Interviewer: How does the starting nanobody sit on its target, an MmcQ/YjbR family DNA-binding protein from Hyphomonadaceae?

Target: MIRPDKLRAVALSFPHAIEKPHFEWASFRVDVPKGKIFCTLPPHHEFSNVFLTLEEQAMLVEAEPDIFFKVPNKWGDKGATSIRLAACDEPTLRSALAMSWRHAAPAKYHDALKP

Starting nanobody: QVQLQESGGGLVQPGGSLRLSCAASGFNDNIPAMYWVRQAPEKGLEWVSTIYLGNNRIYYKDSVKGRFTVSRDNAKNTLYLQMNSLKPEDAAQYYCATAEITQDGATFYRGQGTQVTVSS

Predicted starting complex, target first:
């Protein structure tokens, strides 16, 4: 079980991460030039969304179908993936967020994320 | 481009019912969901419900589950909120809202709202 406060803490632990809330909906982005959103948290807190490659999405959905599912729309067709927070744990969450963060951060910032 | 207009608010007694409507237009493929949100005097916006446009899955705030029902009429591009068993705590300006979301950012849209008043 990942509660909203834990999700926020993990997301904000990434380099240059900031939260952009709208009511109880939130996005997390890399606050650098050309930085992008890497995580969203809808108000219902049933799942969070990350933005992966198609290969990463397929790997995670196949390996852990109780945790990961493809977003059922055009974004899902491009790699957007949902994380069921009730079924997830922190190491799994952190791994998925790191994948998404690397795609959202321009390459010159990637050294900030320790292996 | 995105336009939202709410209607159907009014004055009801506790336990009463209202049906809100949201006329929607100007949507594109980057809009995954619609929301009902509400704002009581001197409070922030509070999430009420979400409907995902791709699969019609609906989520509710816990305090309204079993009392509120969201539905859509796609032919009329209209979202509804049926509110039953209304309580004084439900009194608020109700808005329908949506987000246009890309990796570059998110833009939220909402209508001007419709007032729901619950009093004896």
């Amino acid at each position: 079980m990942i509660r909203p406060d834990k999700l926020r803490a993990v997301a904000l632990s990434f380099p240059h991460a900031i939260e952009k809330p709208h009511f109880e909906w939130a996005s997390f982005r890399v606050d650098v030039p050309k930085g992008k959103i890497f995580c969203t948290l809808p108000p219902h807190h049933e799942f969070s969304n990350v933005f992966l490659t198609l290969e990463e999405q397929a790997m995670l959905v196949e390996a852990e179908p109780d945790i990961f599912f493809k977003v059922p729309n055009k974004w899902g067709d491009k790699g957007a993936t949902s994380i069921r927070l009730a079924a997830c744990d922190e190491p799994t969450l952190r791994s998925a967020l790191a994948m998404s963060w690397r795609h959202a951060a321009p390459a010159k910032y990637h050294d900030a994320l320790k292996p | 481009q995105v336009q939202l207009q709410e209607s159907g608010g009014g004055l009801v007694q506790p336990g009463g019912s209202l049906r809100l409507s949201c006329a929607a237009s100007g949507f594109n493929d980057n809009i995954p969901a619609m929301y009902w949100v509400r704002q009581a005097p001197e409070k922030g916006l509070e999430w009420v419900s979400t409907i995902y446009l791709g699969n019609n899955r609906i989520y509710y705030k816990d305090s309204v589950k079993g009392r509120f029902t969201v539905s859509r009429d796609n032919a009329k591009n209209t979202l509804y909120l049926q509110m039953n068993s209304l309580k004084p705590e439900d009194a608020a300006q109700y808005y329908c809202a949506t987000a246009e979301i890309t990796q570059d950012g998110a833009t939220f849209y909402r209508g001007q709202g419709t007032q729901v008043t619950v009093s004896s």

Designer: CDR3 covers target Trp25, Lys36 and Trp75, CDR2 meets His44 and Phe47, CDR1 reaches Lys74, and framework residues lie against Phe23. Numbering is sequential along each chain, not an antibody scheme. All structures and outcomes here are computed predictions, with nothing measured in a lab.

Interviewer: The first step is threonine 102 to methionine, in CDR3. What happens?

Designer: Thr102 only grazes target Ile37 and Trp75. The variant ranks far lower than the start. It has no reliable pose, so contacts cannot explain why.

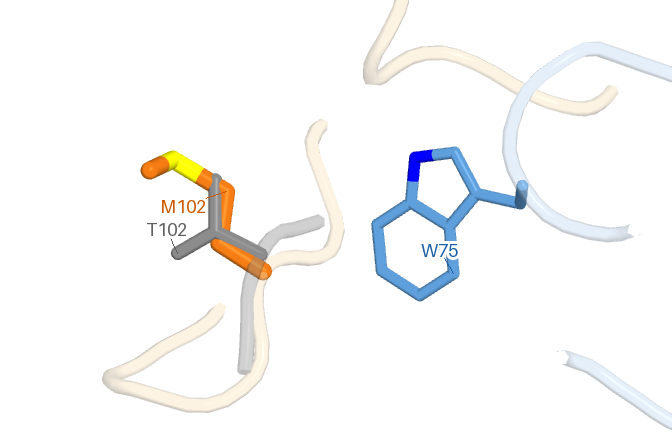
Threonine 102 to methionine beside target Trp75, with the old side chain gray, the new one orange and target residues blue. These views use one predicted model apiece and draw its polar contacts as dashes; the text goes by what most predictions agree on, which may be fewer bonds.

Interviewer: And isoleucine 101 to methionine, next door?

Designer: Ile101 rests against target Trp25 and Trp75. Predicted binding is greatly reduced, and no dependable complex emerges. Perhaps those rings need a compact, branched partner.

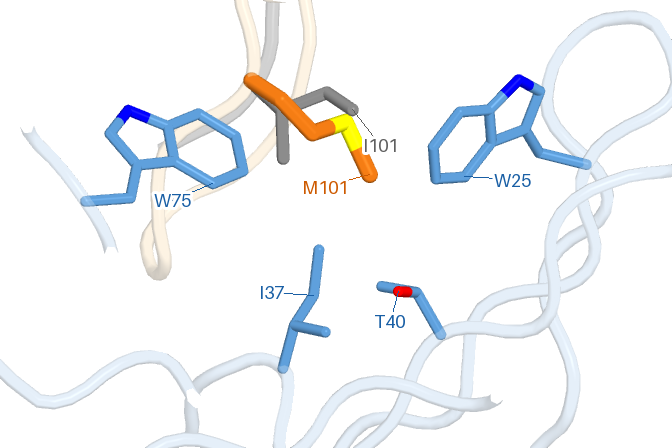
Isoleucine 101 to methionine, with target Trp25, Ile37, Thr40 and Trp75.

Interviewer: What about glycine 54 to phenylalanine, in CDR2?

Designer: Gly54 brushes target Pro72. This mutation heavily underperforms the start in silico. The ring settles against Pro72, but backbone hydrogen bonds to target Glu24 and Arg29 disappear, suggesting that its bulk shifts the binder.

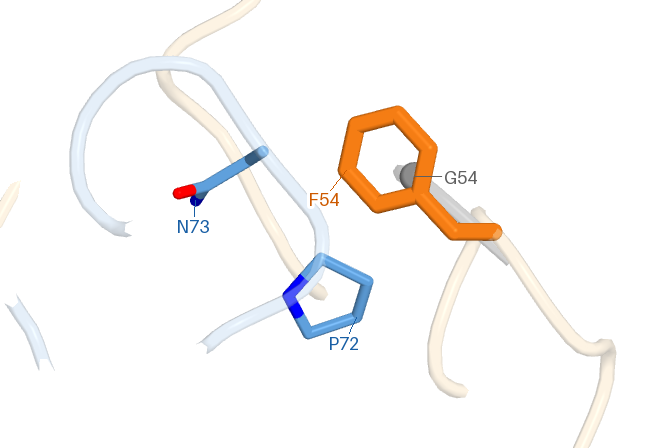
Glycine 54 to phenylalanine, with target Pro72 and Asn73.

Interviewer: Proline 32 to asparagine, in CDR1?

Designer: Pro32 leans on target Trp75. The variant ranks higher and becomes the running best. Asn32 contacts target Asn73 instead; a polar neighbor or a less constrained loop may be the benefit.

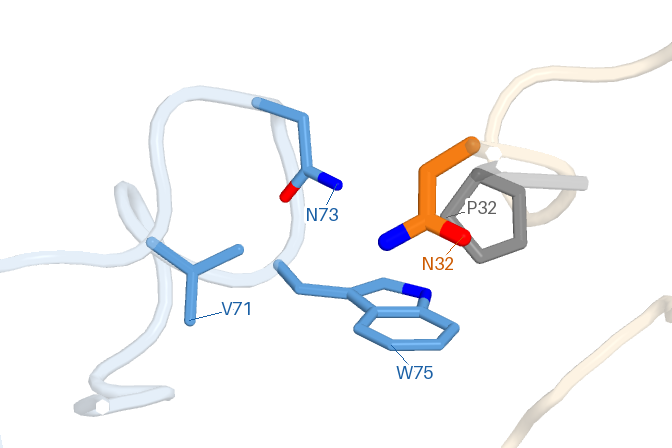
Proline 32 to asparagine, with target Val71, Asn73 and Trp75.

Interviewer: How does aspartate 29 to glutamate fare?

Designer: In CDR1, Asp29 lies against target Lys74 and forms a salt bridge with it. Predicted binding is essentially unchanged, so aspartate stays. Glutamate keeps the bridge without the packing, which suggests that charge matters most.

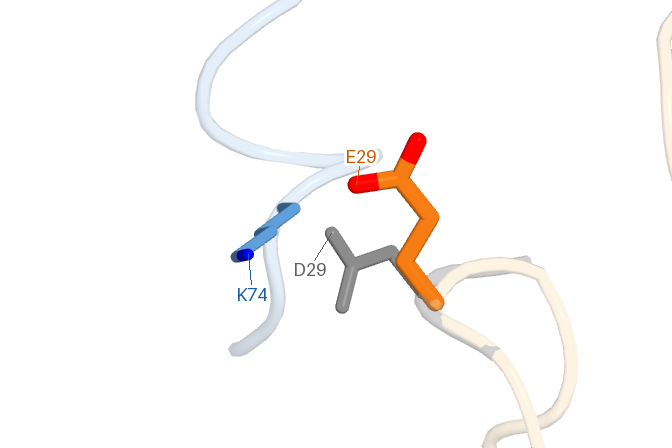
Aspartate 29 to glutamate, with target Lys74.

Interviewer: And tyrosine 52 to serine, in CDR2?

Designer: Tyr52 hydrogen-bonds to target His44 and nestles against it and Phe47. The mutation is predicted to diminish binding sharply. No trustworthy pose results; serine is probably too short to replace the ring's contacts.

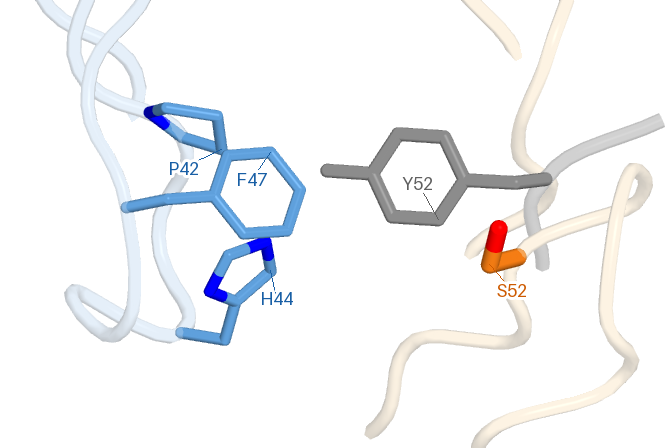
Tyrosine 52 to serine, with target Pro42, His44 and Phe47.

Interviewer: What does glutamine 103 to threonine do?

Designer: Gln103, in CDR3, touches target Lys36 and makes a backbone-to-backbone hydrogen bond with Ile37. Threonine outperforms it in silico and is carried forward. It keeps both interactions and adds target Trp75. Its short, branched side chain may fit more snugly while favoring an extended backbone.

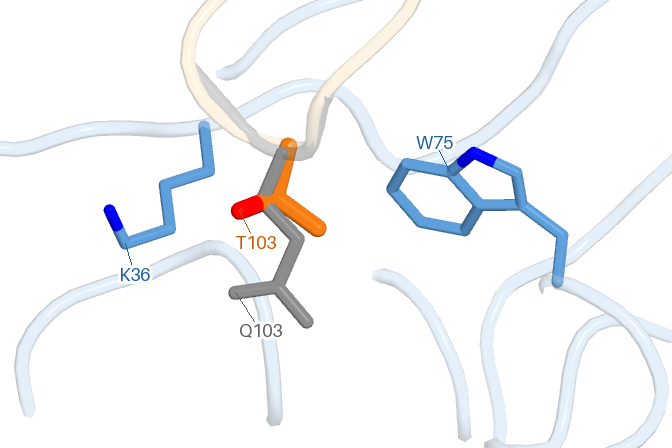
Glutamine 103 to threonine, with target Lys36 and Trp75.

Interviewer: Glycine 105 to glutamate, in the same loop?

Designer: Gly105 makes only glancing contact with target Arg29 and Ile37. Predicted binding is improved, giving a new running best. Glu105 forms a salt bridge with that arginine, likely making use of a positive charge that glycine cannot pair with.

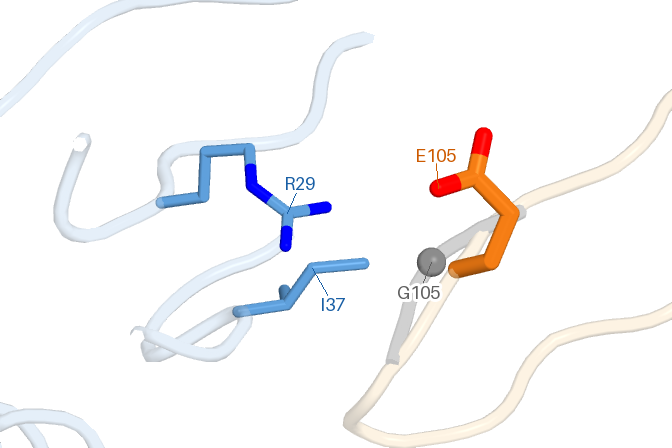
Glycine 105 to glutamate, with target Arg29 and Ile37.

Interviewer: What about aspartate 29 to isoleucine?

Designer: Asp29 still pairs with target Lys74. This step ranks far below the running best, with no reliable placement of the binder. Since glutamate is tolerated, losing the negative charge is the likely cause.

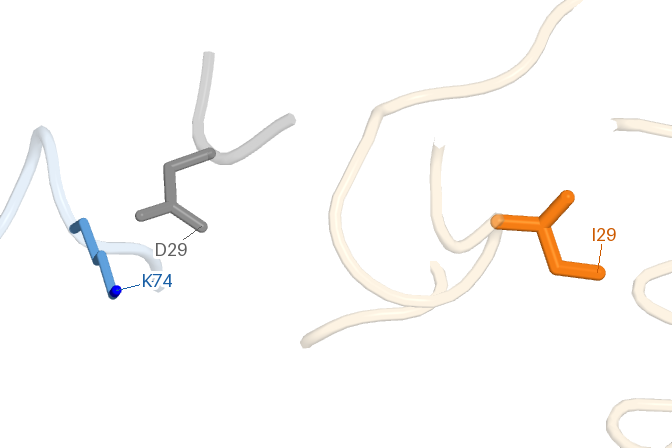
Aspartate 29 to isoleucine, overlaid on the earlier design's pose, with target Lys74.

Interviewer: And threonine 103 to asparagine?

Designer: Thr103 now touches target Lys36, Phe51 and Trp75, besides its backbone bond to Ile37. The variant ranks lower. Asn103 keeps that bond and Lys36 but leaves both aromatic rings, and binder Asp104 loses its salt bridge. Threonine's methyl group probably suits this patch better than either amide side chain tried.

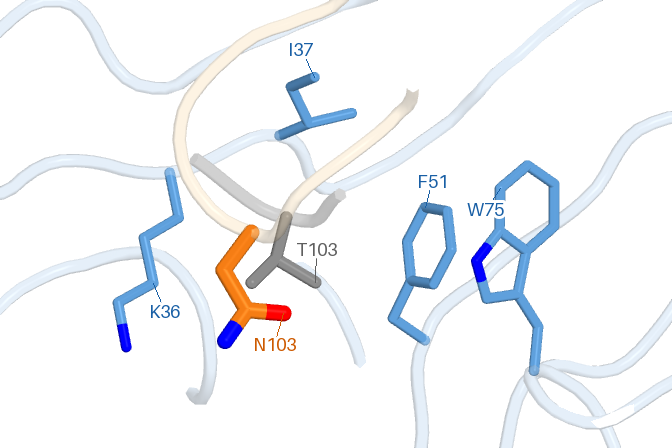
Threonine 103 to asparagine, with target Lys36, Ile37, Phe51 and Trp75.

Interviewer: How about aspartate 104 to glutamate?

Designer: Asp104, in CDR3, has a salt bridge with target Lys36 and a backbone hydrogen bond to Arg29. The two designs rank about equally, and aspartate remains. Glutamate preserves both interactions, so either length seems to serve.

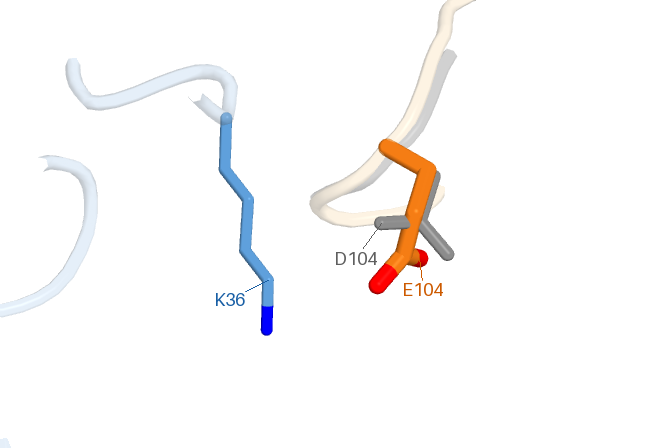
Aspartate 104 to glutamate, with target Lys36.

Interviewer: Tyrosine 59 to lysine, in CDR2?

Designer: Tyr59 lies across target His44, Glu46 and Phe47. Predicted binding is strongly reduced. Lysine gains a salt bridge with Glu46 but gives up Phe47, while CDR3 loses its bridge to target Lys36 and a contact with Phe51. The new charge pair apparently cannot replace a broad ring.

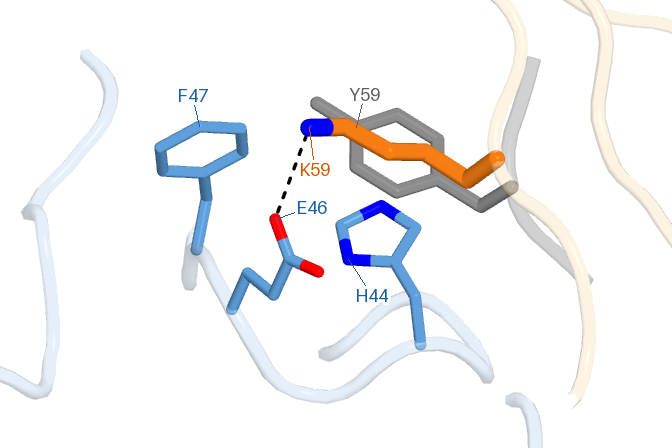
Tyrosine 59 to lysine, with target His44, Glu46 and Phe47.

Interviewer: What happens with alanine 106 to phenylalanine?

Designer: Ala106, in CDR3, sits against target Trp25. The variant underperforms in silico by a wide margin. The ring adds target His22, but binder Tyr35 leaves target Phe23, and binder Arg57 approaches the like-charged target Arg84. Making room for it seems to disturb the wider fit.

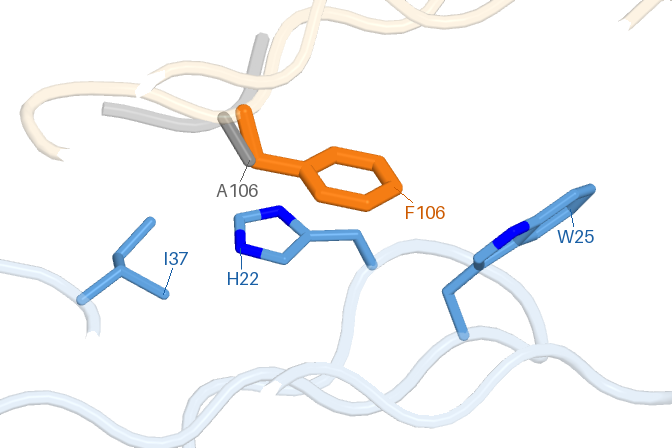
Alanine 106 to phenylalanine, with target His22, Trp25 and Ile37.

Interviewer: And tyrosine 59 to leucine?

Designer: The tyrosine spans target His44, Glu46 and Phe47, as before. Leucine ranks much lower. It scarcely reaches Glu46, and binder Tyr52 loses its hold on His44. Together with the lysine result, this points to a need for tyrosine's shape and reach.

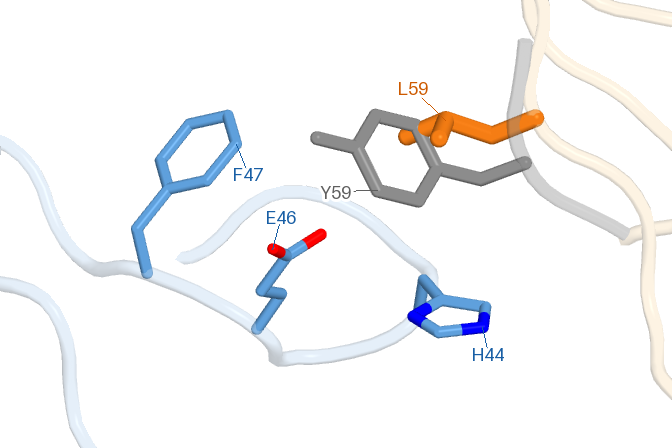
Tyrosine 59 to leucine, with target His44, Glu46 and Phe47.

Interviewer: What about tyrosine 35 to phenylalanine, in CDR1?

Designer: Tyr35 contacts target Phe23. Removing its hydroxyl is predicted to diminish binding greatly. The ring switches to target Trp25, and backbone hydrogen bonds to target Glu24 and Trp75 are lost. The hydroxyl may help position the ring, though the contacts show no hydrogen bond from it to the target.

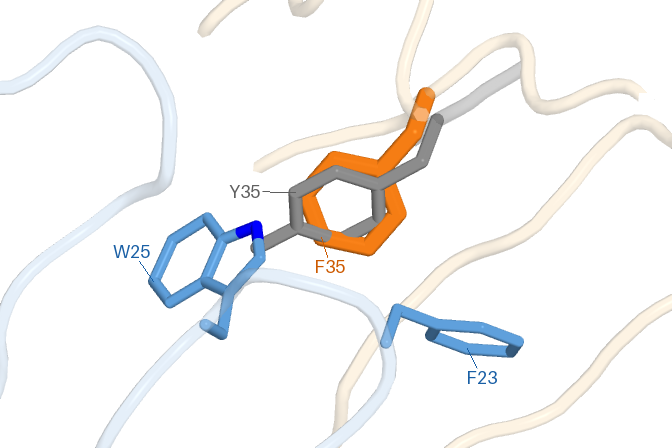
Tyrosine 35 to phenylalanine, with target Phe23 and Trp25.

Interviewer: Isoleucine 101 to tryptophan?

Designer: In the running best, Ile101 touches target Trp25 and has a backbone hydrogen bond to Trp75. This step ranks far lower. Tryptophan keeps both and adds target Thr40, but binder Tyr35 and Thr103 lose target Phe23 and Phe51, respectively, and the backbone bond to target Glu24 goes. With methionine also disfavored, the site seems to need isoleucine's compact shape.

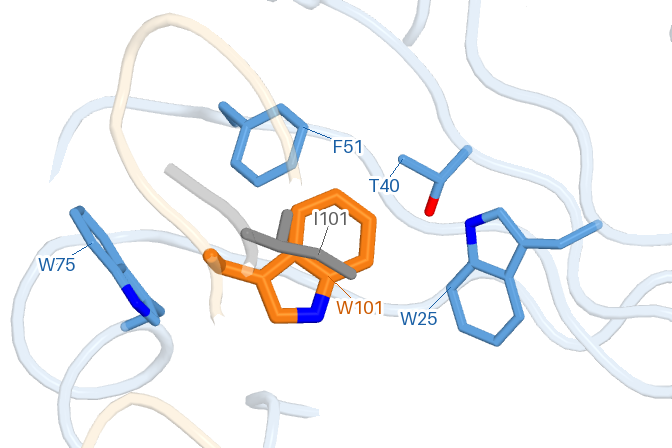
Isoleucine 101 to tryptophan, with target Trp25, Thr40, Phe51 and Trp75.

Interviewer: Which design ranks highest overall?

Designer: The one combining proline 32 to asparagine, glutamine 103 to threonine and glycine 105 to glutamate. It far outperforms the start in silico.

Its sequence: QVQLQESGGGLVQPGGSLRLSCAASGFNDNINAMYWVRQAPEKGLEWVSTIYLGNNRIYYKDSVKGRFTVSRDNAKNTLYLQMNSLKPEDAAQYYCATAEITTDEATFYRGQGTQVTVSS

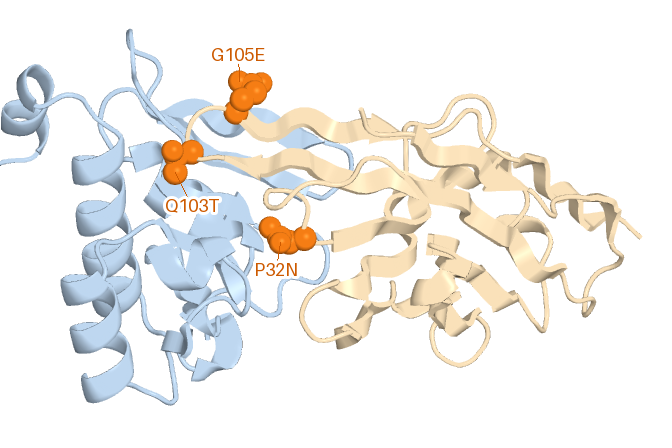
The whole final complex, with the target pale blue, the binder pale orange and side chains that differ from the start as orange spheres.

Interviewer: What does this target want from a binder?

Designer: The predictions favor a close-fitting, largely aromatic interface supported by charge pairs. Binder Tyr35, Val37, Trp47 and Phe108 gather around target Phe23, while binder Tyr52 and Tyr59 cover target His44 and Phe47. CDR3 does best with compact side chains against the target's rings: Ile101, Thr102, Thr103 and Ala106, with the backbone at 103 bonded to target Ile37.

Acidic residues at binder positions 29, 104 and 105 pair with target Lys74, Lys36 and Arg29, respectively, and either acid serves at the first two. Asparagine is favored over proline at binder position 32.

The predictions argue against replacing those three tyrosines, removing the charge at binder position 29, or putting long or bulky side chains at 54, 101, 102 or 106. An added local contact often comes at the cost of others across the interface.